# Side-chain swaps in a nanobody against a Rhizopus NmrA-like protein

Target sequence: MHTTIITNGDSLLGYAVAFKFLTTSKSESRKYRIFCREKQTLKELELLGAEVIETDYKDEALMCRMLRGVSYIMLVPEYSSNRIKEAQLIMECAKKEKVDYMTLFS

Starting nanobody: QVQLVESGGGLVQAGGSLRLSCAASGIGGIILYMAWYRQDPGKQRALVARIILRGLTLYDDSVKGRFTISRDNAKNTVHLQMNSLKPEDTAVYYCNARGFRGGANYWGQGTQVTVSS

In silico complex, binder last:
């Protein structure tokens, strides 16, 4: 079982990345966990098999729990005044949870 | 100026059909989905059906199998085919166009649907 995190799934780029992986993935051993700020817009991704997690990227306990056992993190950028701080929290939790791979998607 | 204009509402007997249409104009951003909501007096608007740009649809359970949403992306127009109407379907129906986070969220003025027994 390989769990992949995709961040900012309610942004244009994050949604497009998530949708592409969900519709082209052939393996039941691949799971996608989508982080977003507003999960109401992502119900269709749940129908495609994604686990959608609503977060403001500030809750360290939640973030570390959601990264436990995760194989890959796809950091999808979005313009916000807090984007560096959000990425720092994700990276800190990824180190604590020993996530093997992290990629900046751009 | 963004405008969402609903049409097709009216009075119909139970078991009948109506087709709602919503034409969007003046939208300058990318729209993730177009939707129909209903509002009962004293309640929040509730989703009836929505359709994303790629064509995937979502329906409230109470209308599944009876209502069909469709979208003409070239004209930013959405339709709701309402079949097998029941008195419980009586409400004001609103067209909604929703963008991605931080983007558009536009509403029409609503159209009345009344289903008599």
């Amino acid at each position: 079982m390989h769990t992949t995190i995709i961040t900012n799934g309610d942004s244009l780029l994050g949604y497009a990345v998530a949708f592409k992986f969900l519709t082209t993935s052939k393996s039941e051993s691949r799971k996608y966990r989508i982080f977003c700020r507003e999960k109401q817009t992502l119900k269709e991704l749940e129908l495609l098999g994604a686990e959608v997690i609503e977060t403001d990227y500030k809750d360290e306990a939640l973030m570390c729990r959601m990264l436990r056992g995760v194989s890959y993190i796809m950091l999808v950028p979005e313009y916000s005044s807090n984007r560096i701080k959000e990425a720092q929290l994700i990276m800190e939790c990824a180190k604590k949870e020993k996530v093997d791979y992290m990629t900046l998607f751009s | 100026q963004v405008q969402l204009v609903e049409s097709g509402g009216g009075l119909v007997q139970a078991g009948g059909s109506l087709r709602l249409s919503c034409a969007a104009s003046g939208i300058g951003g990318i729209i993730l989905y177009m939707a129909w909501y209903r509002q009962d007096p004293g309640k929040q608007r509730a989703l009836v059906a929505r359709i994303i740009l790629r064509g995937l649809t979502l329906y409230d359970d109470s209308v599944k199998g009876r209502f069909t949403i469709s979208r003409d992306n070239a004209k930013n127009t959405v339709h709701l085919q309402m079949n097998s109407l029941k008195p419980e379907d009586t409400a004001v129906y609103y067209c909604n166009a929703r963008g991605f986070r931080g983007g558009a969220n536009y509403w029409g003025q609503g159209t009345q649907v009344t289903v008599s027994s």

The target was an NmrA-like domain-containing protein from Rhizopus, possibly a single domain of it. The site combined helical residues (Leu12, Tyr15, Phe19 and the stretch from Gln40 to Leu48) with loop residues Asp10, Ser11 and Glu38, placing hydrophobic surface beside acidic side chains. All structures and binding outcomes were computed, and none was tested experimentally.

Each trial applied several swaps to the best design so far, the incumbent. Swapped residues always belong to the nanobody, which is numbered sequentially rather than by an antibody scheme.

## Trial 1: Arg50 to Gly, Arg54 to Thr, Arg98 to Leu

In CDR2, Arg50 formed a salt bridge with target Glu44 and a hydrogen bond to the Gln40 backbone, while Arg54 lay against target Phe19. In CDR3, Arg98 paired with target Glu38 and touched Thr41. The variant was predicted to be a far worse binder than the starting design. It could not be placed reliably, plausibly because both salt bridges were gone.

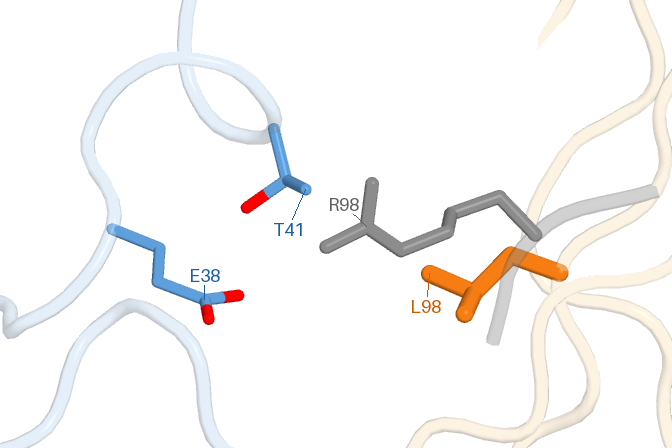
Arg98 to Leu, overlaid on the earlier pose near Glu38 and Thr41, with the old side chain gray, the new one orange and target residues blue. Throughout, dashed lines are the polar contacts of just the one model drawn; only those that persist from model to model count as bonds in the text.

## Trial 2: Leu32 to Phe, Ile52 to Thr, Arg54 to Tyr

Leu32 in CDR1 touched target Tyr15, Ile52 met target Glu44, and Arg54 met target Phe19. Scoring suggested better binding, and the variant became the incumbent. Phe32 added target Thr41, Thr52 kept Glu44, and Tyr54 spanned Tyr15, Ala16 and Phe19. Binder Leu56 and Leu58 also gained contact with target Phe19 and Glu44, respectively. The rings probably covered the hydrophobic helix face more fully, although no swap was tested alone.

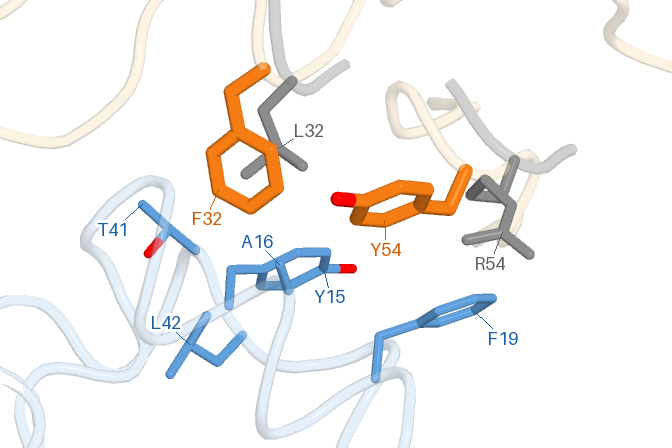
Leu32 to Phe and Arg54 to Tyr, with target Tyr15, Ala16, Phe19 and Thr41.

## Trial 3: Ile30 to Phe, Leu58 to Glu, Phe100 to Asn

Ile30 rested on target Leu12, Leu58 on target Lys43 and Glu44, and Phe100 on target Ser11, Leu12 and Tyr15. With these swaps, predicted binding fell sharply. Phe30 added target Ser11, but Glu58 only grazed Lys43 and Leu47, and Asn100 only Asp10. The binder shifted, and its Arg50 lost both polar links and approached the like-charged target Lys43. Replacing two hydrophobic supports with polar groups may have unseated it.

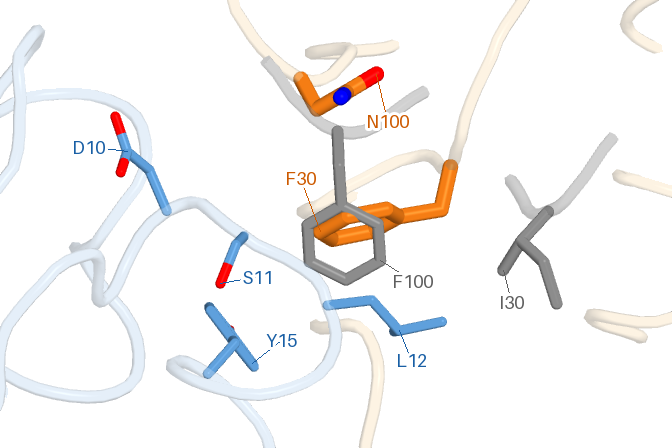
Phe100 to Asn and Ile30 to Phe, with target Asp10, Ser11, Leu12 and Tyr15.

## Trial 4: Tyr54 to Arg, Leu58 to Tyr, Arg98 to Asn

Tyr54 covered target Tyr15, Ala16 and Phe19, Leu58 met target Lys43 and Glu44, and Arg98 paired with target Glu38. The combination was a large predicted loss for binding, with no dependable pose. The starting design had accommodated Arg54, so the bulkier Tyr58 or the uncharged Asn98 seemed likelier causes.

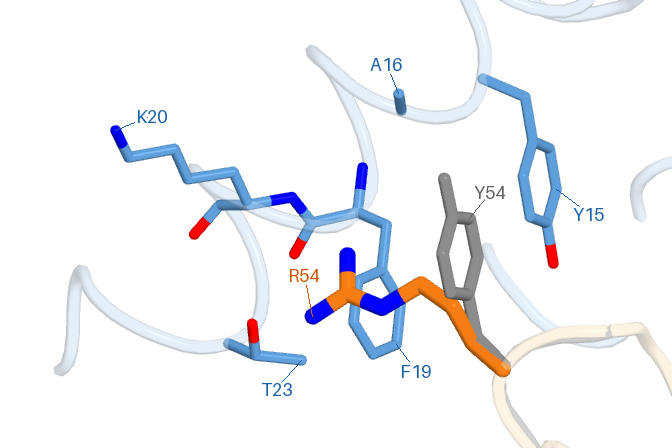
Tyr54 to Arg, overlaid on the earlier pose near target Tyr15, Ala16 and Phe19.

## Trial 5: Arg50 to Gln, Thr52 to Val, Leu58 to Asn, Arg101 to Trp

Arg50, Thr52 and Leu58 converged on target Glu44. Arg101 in CDR3 formed salt bridges with target Asp10 and Glu78, despite lying near Arg37. The variant ranked far below the incumbent in predicted binding, and its placement was uncertain. Neither Gln nor Trp could supply the positive charge that had complemented these acids.

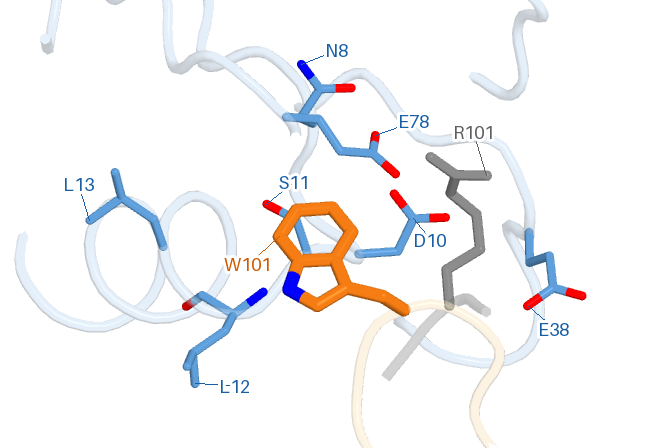
Arg101 to Trp, overlaid on the earlier pose near target Asp10, Glu38 and Glu78.

## Trial 6: Tyr33 to His, Thr52 to Ser, Tyr54 to Trp, Leu56 to Tyr

Tyr33 touched target Thr41, Thr52 touched Glu44, and Tyr54 lay along the Tyr15 helix. Leu56 nestled among target Phe19, Glu44 and Leu48. The variant was modelled as a much worse binder, without a trustworthy pose. Enlarging both 54 and 56 may have crowded the surface around target Phe19.

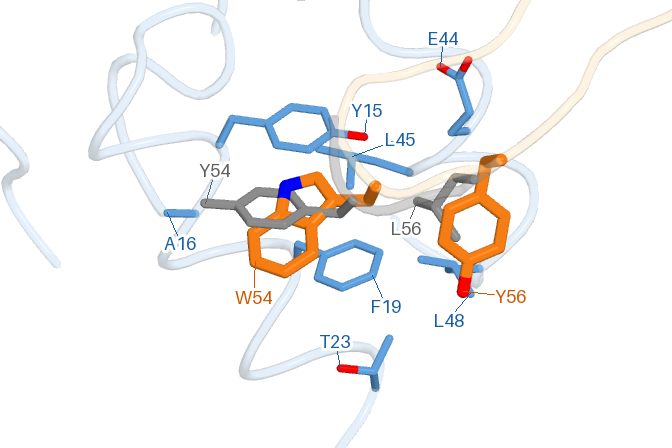
Leu56 to Tyr and Tyr54 to Trp, with target Tyr15, Phe19, Glu44 and Leu48.

## Trial 7: Phe32 to Val, Tyr54 to Phe, Arg101 to Ser

Phe32 and Tyr54 shared target Tyr15, while Arg101 paired with target Asp10 and Glu78. Scoring suggested far poorer binding, and no convincing complex emerged. Phe54 preserved a ring, so the shortened side chains at 32 and 101 were the more plausible liabilities.

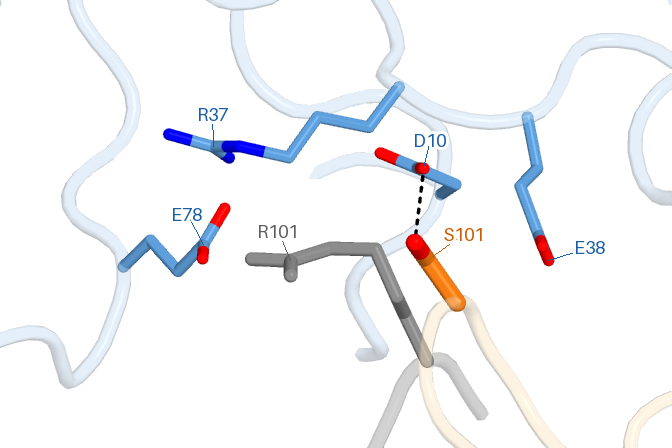
Arg101 to Ser, with target Asp10, Arg37, Glu38 and Glu78.

## Trial 8: Tyr54 to Phe, Arg98 to Lys, Phe100 to Leu

Tyr54 and Phe100 both touched target Tyr15, and Arg98 paired with target Glu38. Expected binding went down with these swaps. Phe54 kept the tyrosine's contacts, but Lys98 found no stable partner, and Leu100 reached target Asp10, Ser11 and Leu12 while losing Tyr15. Charge and hydrophobicity alone apparently did not replace the reach of arginine and phenylalanine.

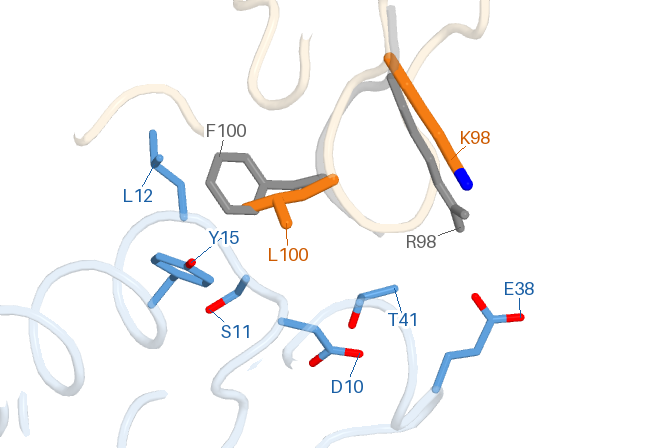
Phe100 to Leu and Arg98 to Lys, with target Leu12, Tyr15 and Glu38.

## Trial 9: Tyr54 to Phe, Phe100 to Lys, Arg101 to Asn

Tyr54 lay along the Tyr15 helix, Phe100 covered target Ser11, Leu12 and Tyr15, and Arg101 engaged target Asp10 and Glu78. The set was a heavy computed loss for binding and left the pose unresolved. Phe54 had fitted in trial 8, which suggested that CDR3 suffered from losing its ring, its arginine or both.

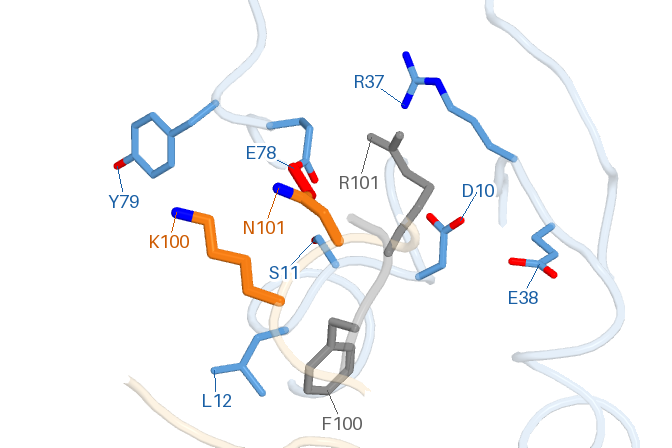
Arg101 to Asn and Phe100 to Lys, with target Asp10, Leu12 and Glu78.

## Trial 10: Ile30 to Leu, Arg50 to Lys, Leu56 to Lys, Leu58 to Gly

Ile30 touched target Leu12, while Arg50, Leu56 and Leu58 surrounded target Glu44. The variant was expected to rank far below the incumbent and had no reliable placement. Lys50 retained the charge, but Lys56 probably suited target Phe19 and Leu48 poorly, and Gly58 offered no side chain for packing.

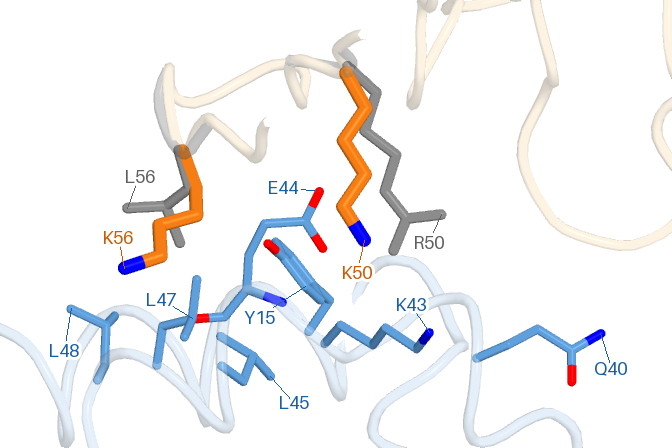
Leu56 to Lys and Arg50 to Lys, overlaid on the earlier pose near target Gln40, Glu44 and Leu48.

## Trial 11: Ile30 to Leu, Arg50 to Phe, Tyr54 to Asp, Thr57 to Asp

Ile30 met target Leu12, Arg50 engaged Gln40 and Glu44, Tyr54 covered the Tyr15 helix, and Thr57 brushed Glu44 and Leu47. The variant was a far worse predicted binder, with no settled pose. Removing a positive charge and adding two acids likely opposed target Glu44.

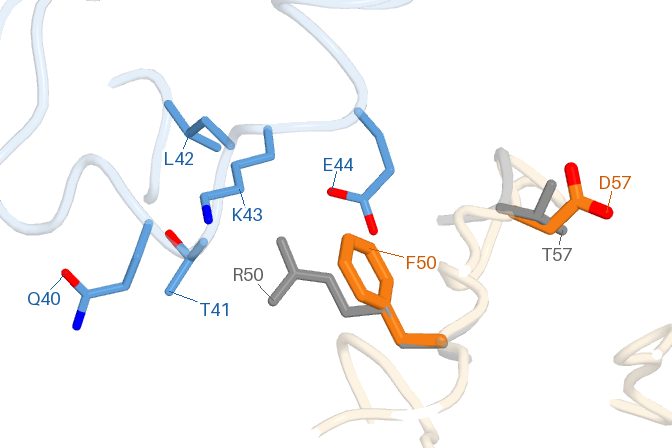
Arg50 to Phe and Thr57 to Asp, overlaid on the earlier pose near target Gln40, Lys43 and Glu44.

## Trial 12: Leu56 to Pro, Leu58 to Pro, Phe100 to Gly

The leucines lined the target helix bearing Lys43, Glu44 and Leu48, and Phe100 covered target Ser11, Leu12 and Tyr15. Scoring pointed to much poorer binding, and the complex was ill-defined. The prolines may have distorted CDR2, while glycine removed the CDR3 ring.

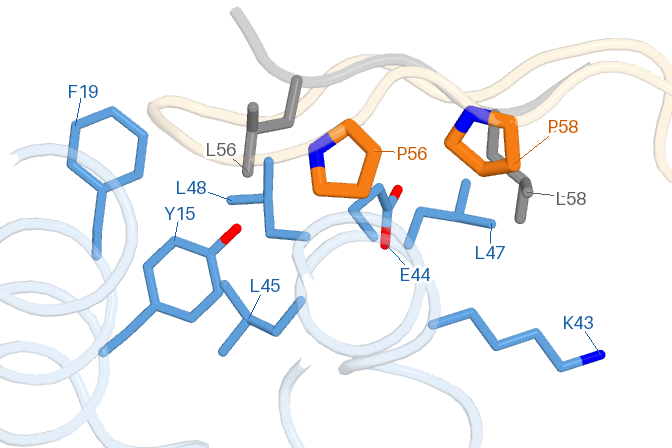
Leu56 to Pro and Leu58 to Pro, overlaid on the earlier pose near target Lys43, Glu44 and Leu48.

## Trial 13: Arg50 to Tyr, Tyr54 to Phe, Phe100 to Leu, Arg101 to Asn

Arg50 paired with target Glu44 and Arg101 with target Asp10 and Glu78, while both rings touched target Tyr15. Predicted binding dropped steeply, and no credible pose remained. Phe54 and Leu100 had allowed a pose in trial 8, implicating the loss of one or both arginines.

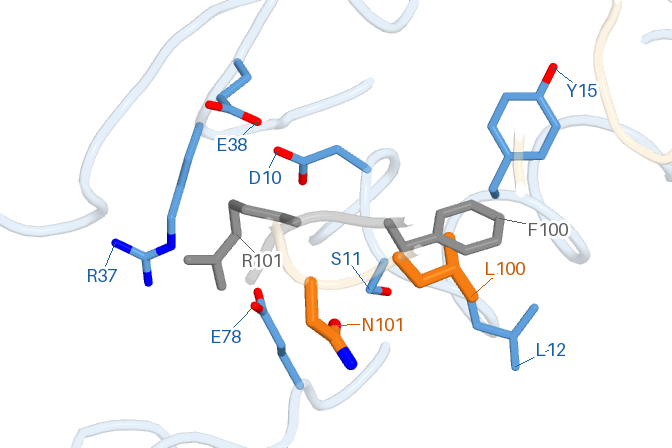
Arg101 to Asn and Phe100 to Leu, overlaid on the earlier pose near target Asp10, Tyr15 and Glu78.

## Trial 14: Gly28 to Thr, Ile30 to Pro, Phe32 to Lys, Tyr54 to Ala

Gly28 had no lasting contact. Ile30 touched target Leu12, Phe32 touched Tyr15 and Thr41, and Tyr54 spanned Tyr15, Ala16 and Phe19. Together the swaps were a large predicted loss. Thr28 stayed clear, Pro30 kept target Leu12, and Lys32 kept both partners and hydrogen-bonded to Thr41. Ala54 reached only target Phe19. The new hydrogen bond apparently could not offset the loss of two rings.

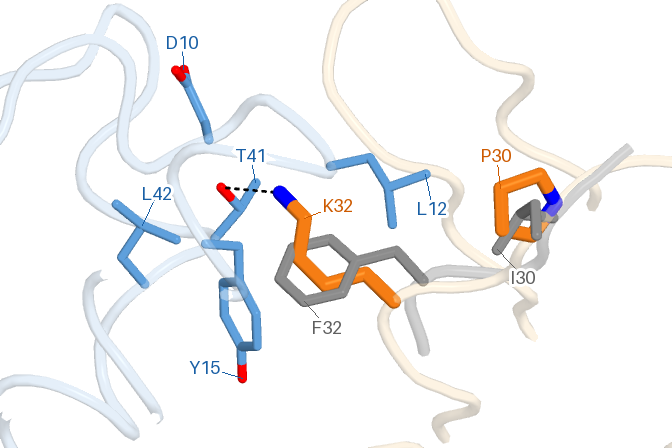
Phe32 to Lys and Ile30 to Pro, with target Leu12, Tyr15 and Thr41.

## Trial 15: Gly28 to Thr, Ile30 to Thr, Leu53 to Ile, Asn105 to Asp

Of these residues, only Ile30 consistently touched the target, at Leu12. The variant ranked above the incumbent in predicted binding and replaced it. Thr30 merely brushed target Leu12, and the other new side chains made no steady contact. Binder Thr52 gained a hydrogen bond to target Tyr15, perhaps through a loop adjustment, but the contacts did not otherwise explain the gain.

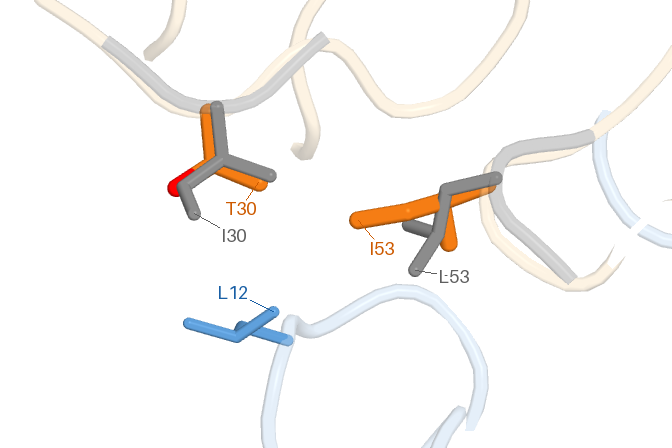
Ile30 to Thr and Leu53 to Ile, with target Leu12.

## Trial 16: Tyr33 to Gln, Arg50 to Asn, Tyr54 to Ile, Arg101 to His

Tyr33 now only grazed target Thr41, Tyr54 still covered the Tyr15 helix, and the arginines paired with target Glu44, Asp10 and Glu78. The variant was computed to be a far worse binder and could not be positioned with confidence. Short Asn and largely neutral His were unlikely to sustain those salt bridges.

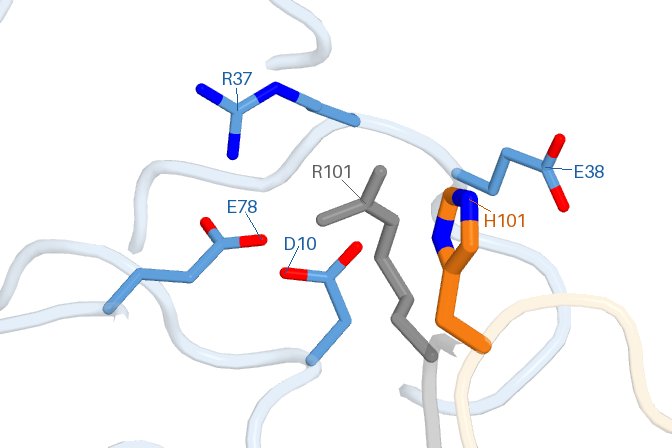
Arg101 to His, with target Asp10, Arg37, Glu38 and Glu78.

## Trial 17: Thr52 to Asp, Tyr54 to Asp, Arg101 to Asp

Thr52 hydrogen-bonded to target Tyr15 and touched Glu44, Tyr54 spanned Tyr15, Ala16 and Phe19, and Arg101 paired with target Asp10 and Glu78. Scoring suggested far weaker binding, with no clear pose. Two new carboxylates would have faced target acids and the third a hydrophobic patch, both probably unfavorable settings.

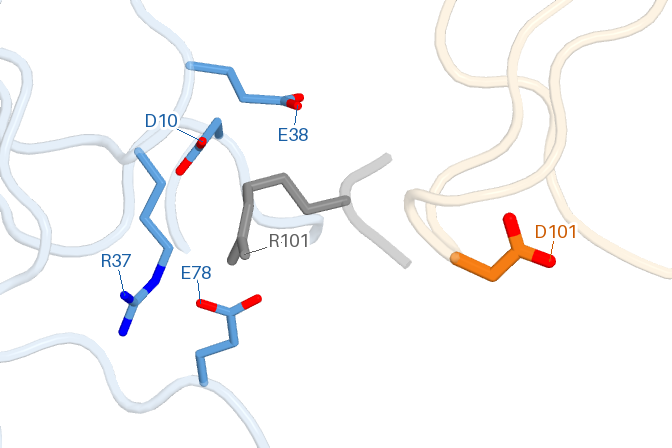
Arg101 to Asp, overlaid on the earlier pose near target Asp10, Glu38 and Glu78.

## Trial 18: Thr52 to Met, Gly99 to Val, Ala104 to Val

Thr52 lay against target Tyr15 and Glu44, hydrogen-bonding to the former, while Gly99 and Ala104 in CDR3 had no regular partners. Predicted binding went up, and the swaps were kept. Met52 touched both target residues without the hydrogen bond, and neither valine made steady contact. Binder Phe32 and Phe100 gained target Asp10, Thr30 settled onto target Leu12, and Arg101 withdrew from target Arg37 and Glu38. Closer packing and relief of the repulsion from Arg37 may both have helped.

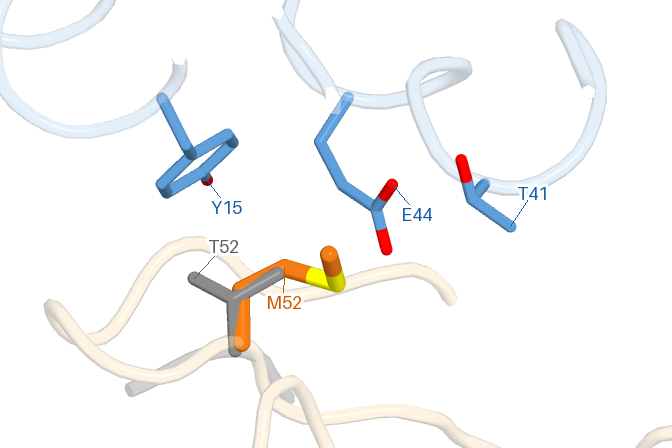
Thr52 to Met, with target Tyr15, Thr41 and Glu44.

## The resulting design and the target's preferences

The best design combined the swaps of trials 2, 15 and 18. It was predicted to bind far better than the start, with a confidently modelled interface.

Final nanobody: QVQLVESGGGLVQAGGSLRLSCAASGITGTIFYMAWYRQDPGKQRALVARIMIYGLTLYDDSVKGRFTISRDNAKNTVHLQMNSLKPEDTAVYYCNARVFRGGVDYWGQGTQVTVSS

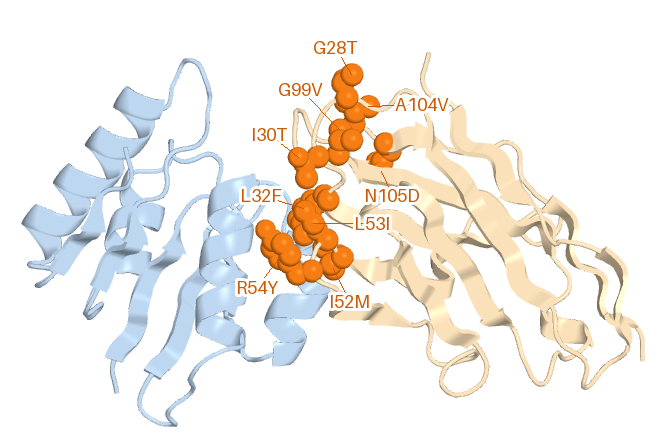
The final complex, with the target pale blue, the binder pale orange and side chains that differ from the start as orange spheres.

Because swaps always came in groups, preferences at individual positions remained inferences. The predictions favored aromatic rings at binder positions 32, 54 and 100, surrounding target Tyr15 and extending to Thr41, Phe19 and Leu12, respectively. They also favored binder Leu56 and Leu58 along the helix bearing target Glu44, with Met52 between target Tyr15 and Glu44. Position 30 accepted a small threonine.

For the target's acids, the predictions favored binder Arg50 against Glu44 and the Gln40 backbone, and binder Arg98 against Glu38. No variant with lysine at either position fared well. Every variant replacing binder Arg101 also fared far worse, although that residue was not among the final model's main contacts. The predictions disfavored removing these arginines, adding acids near target Glu44 or Asp10, putting prolines in CDR2, and trading the rings or leucines for small or charged side chains.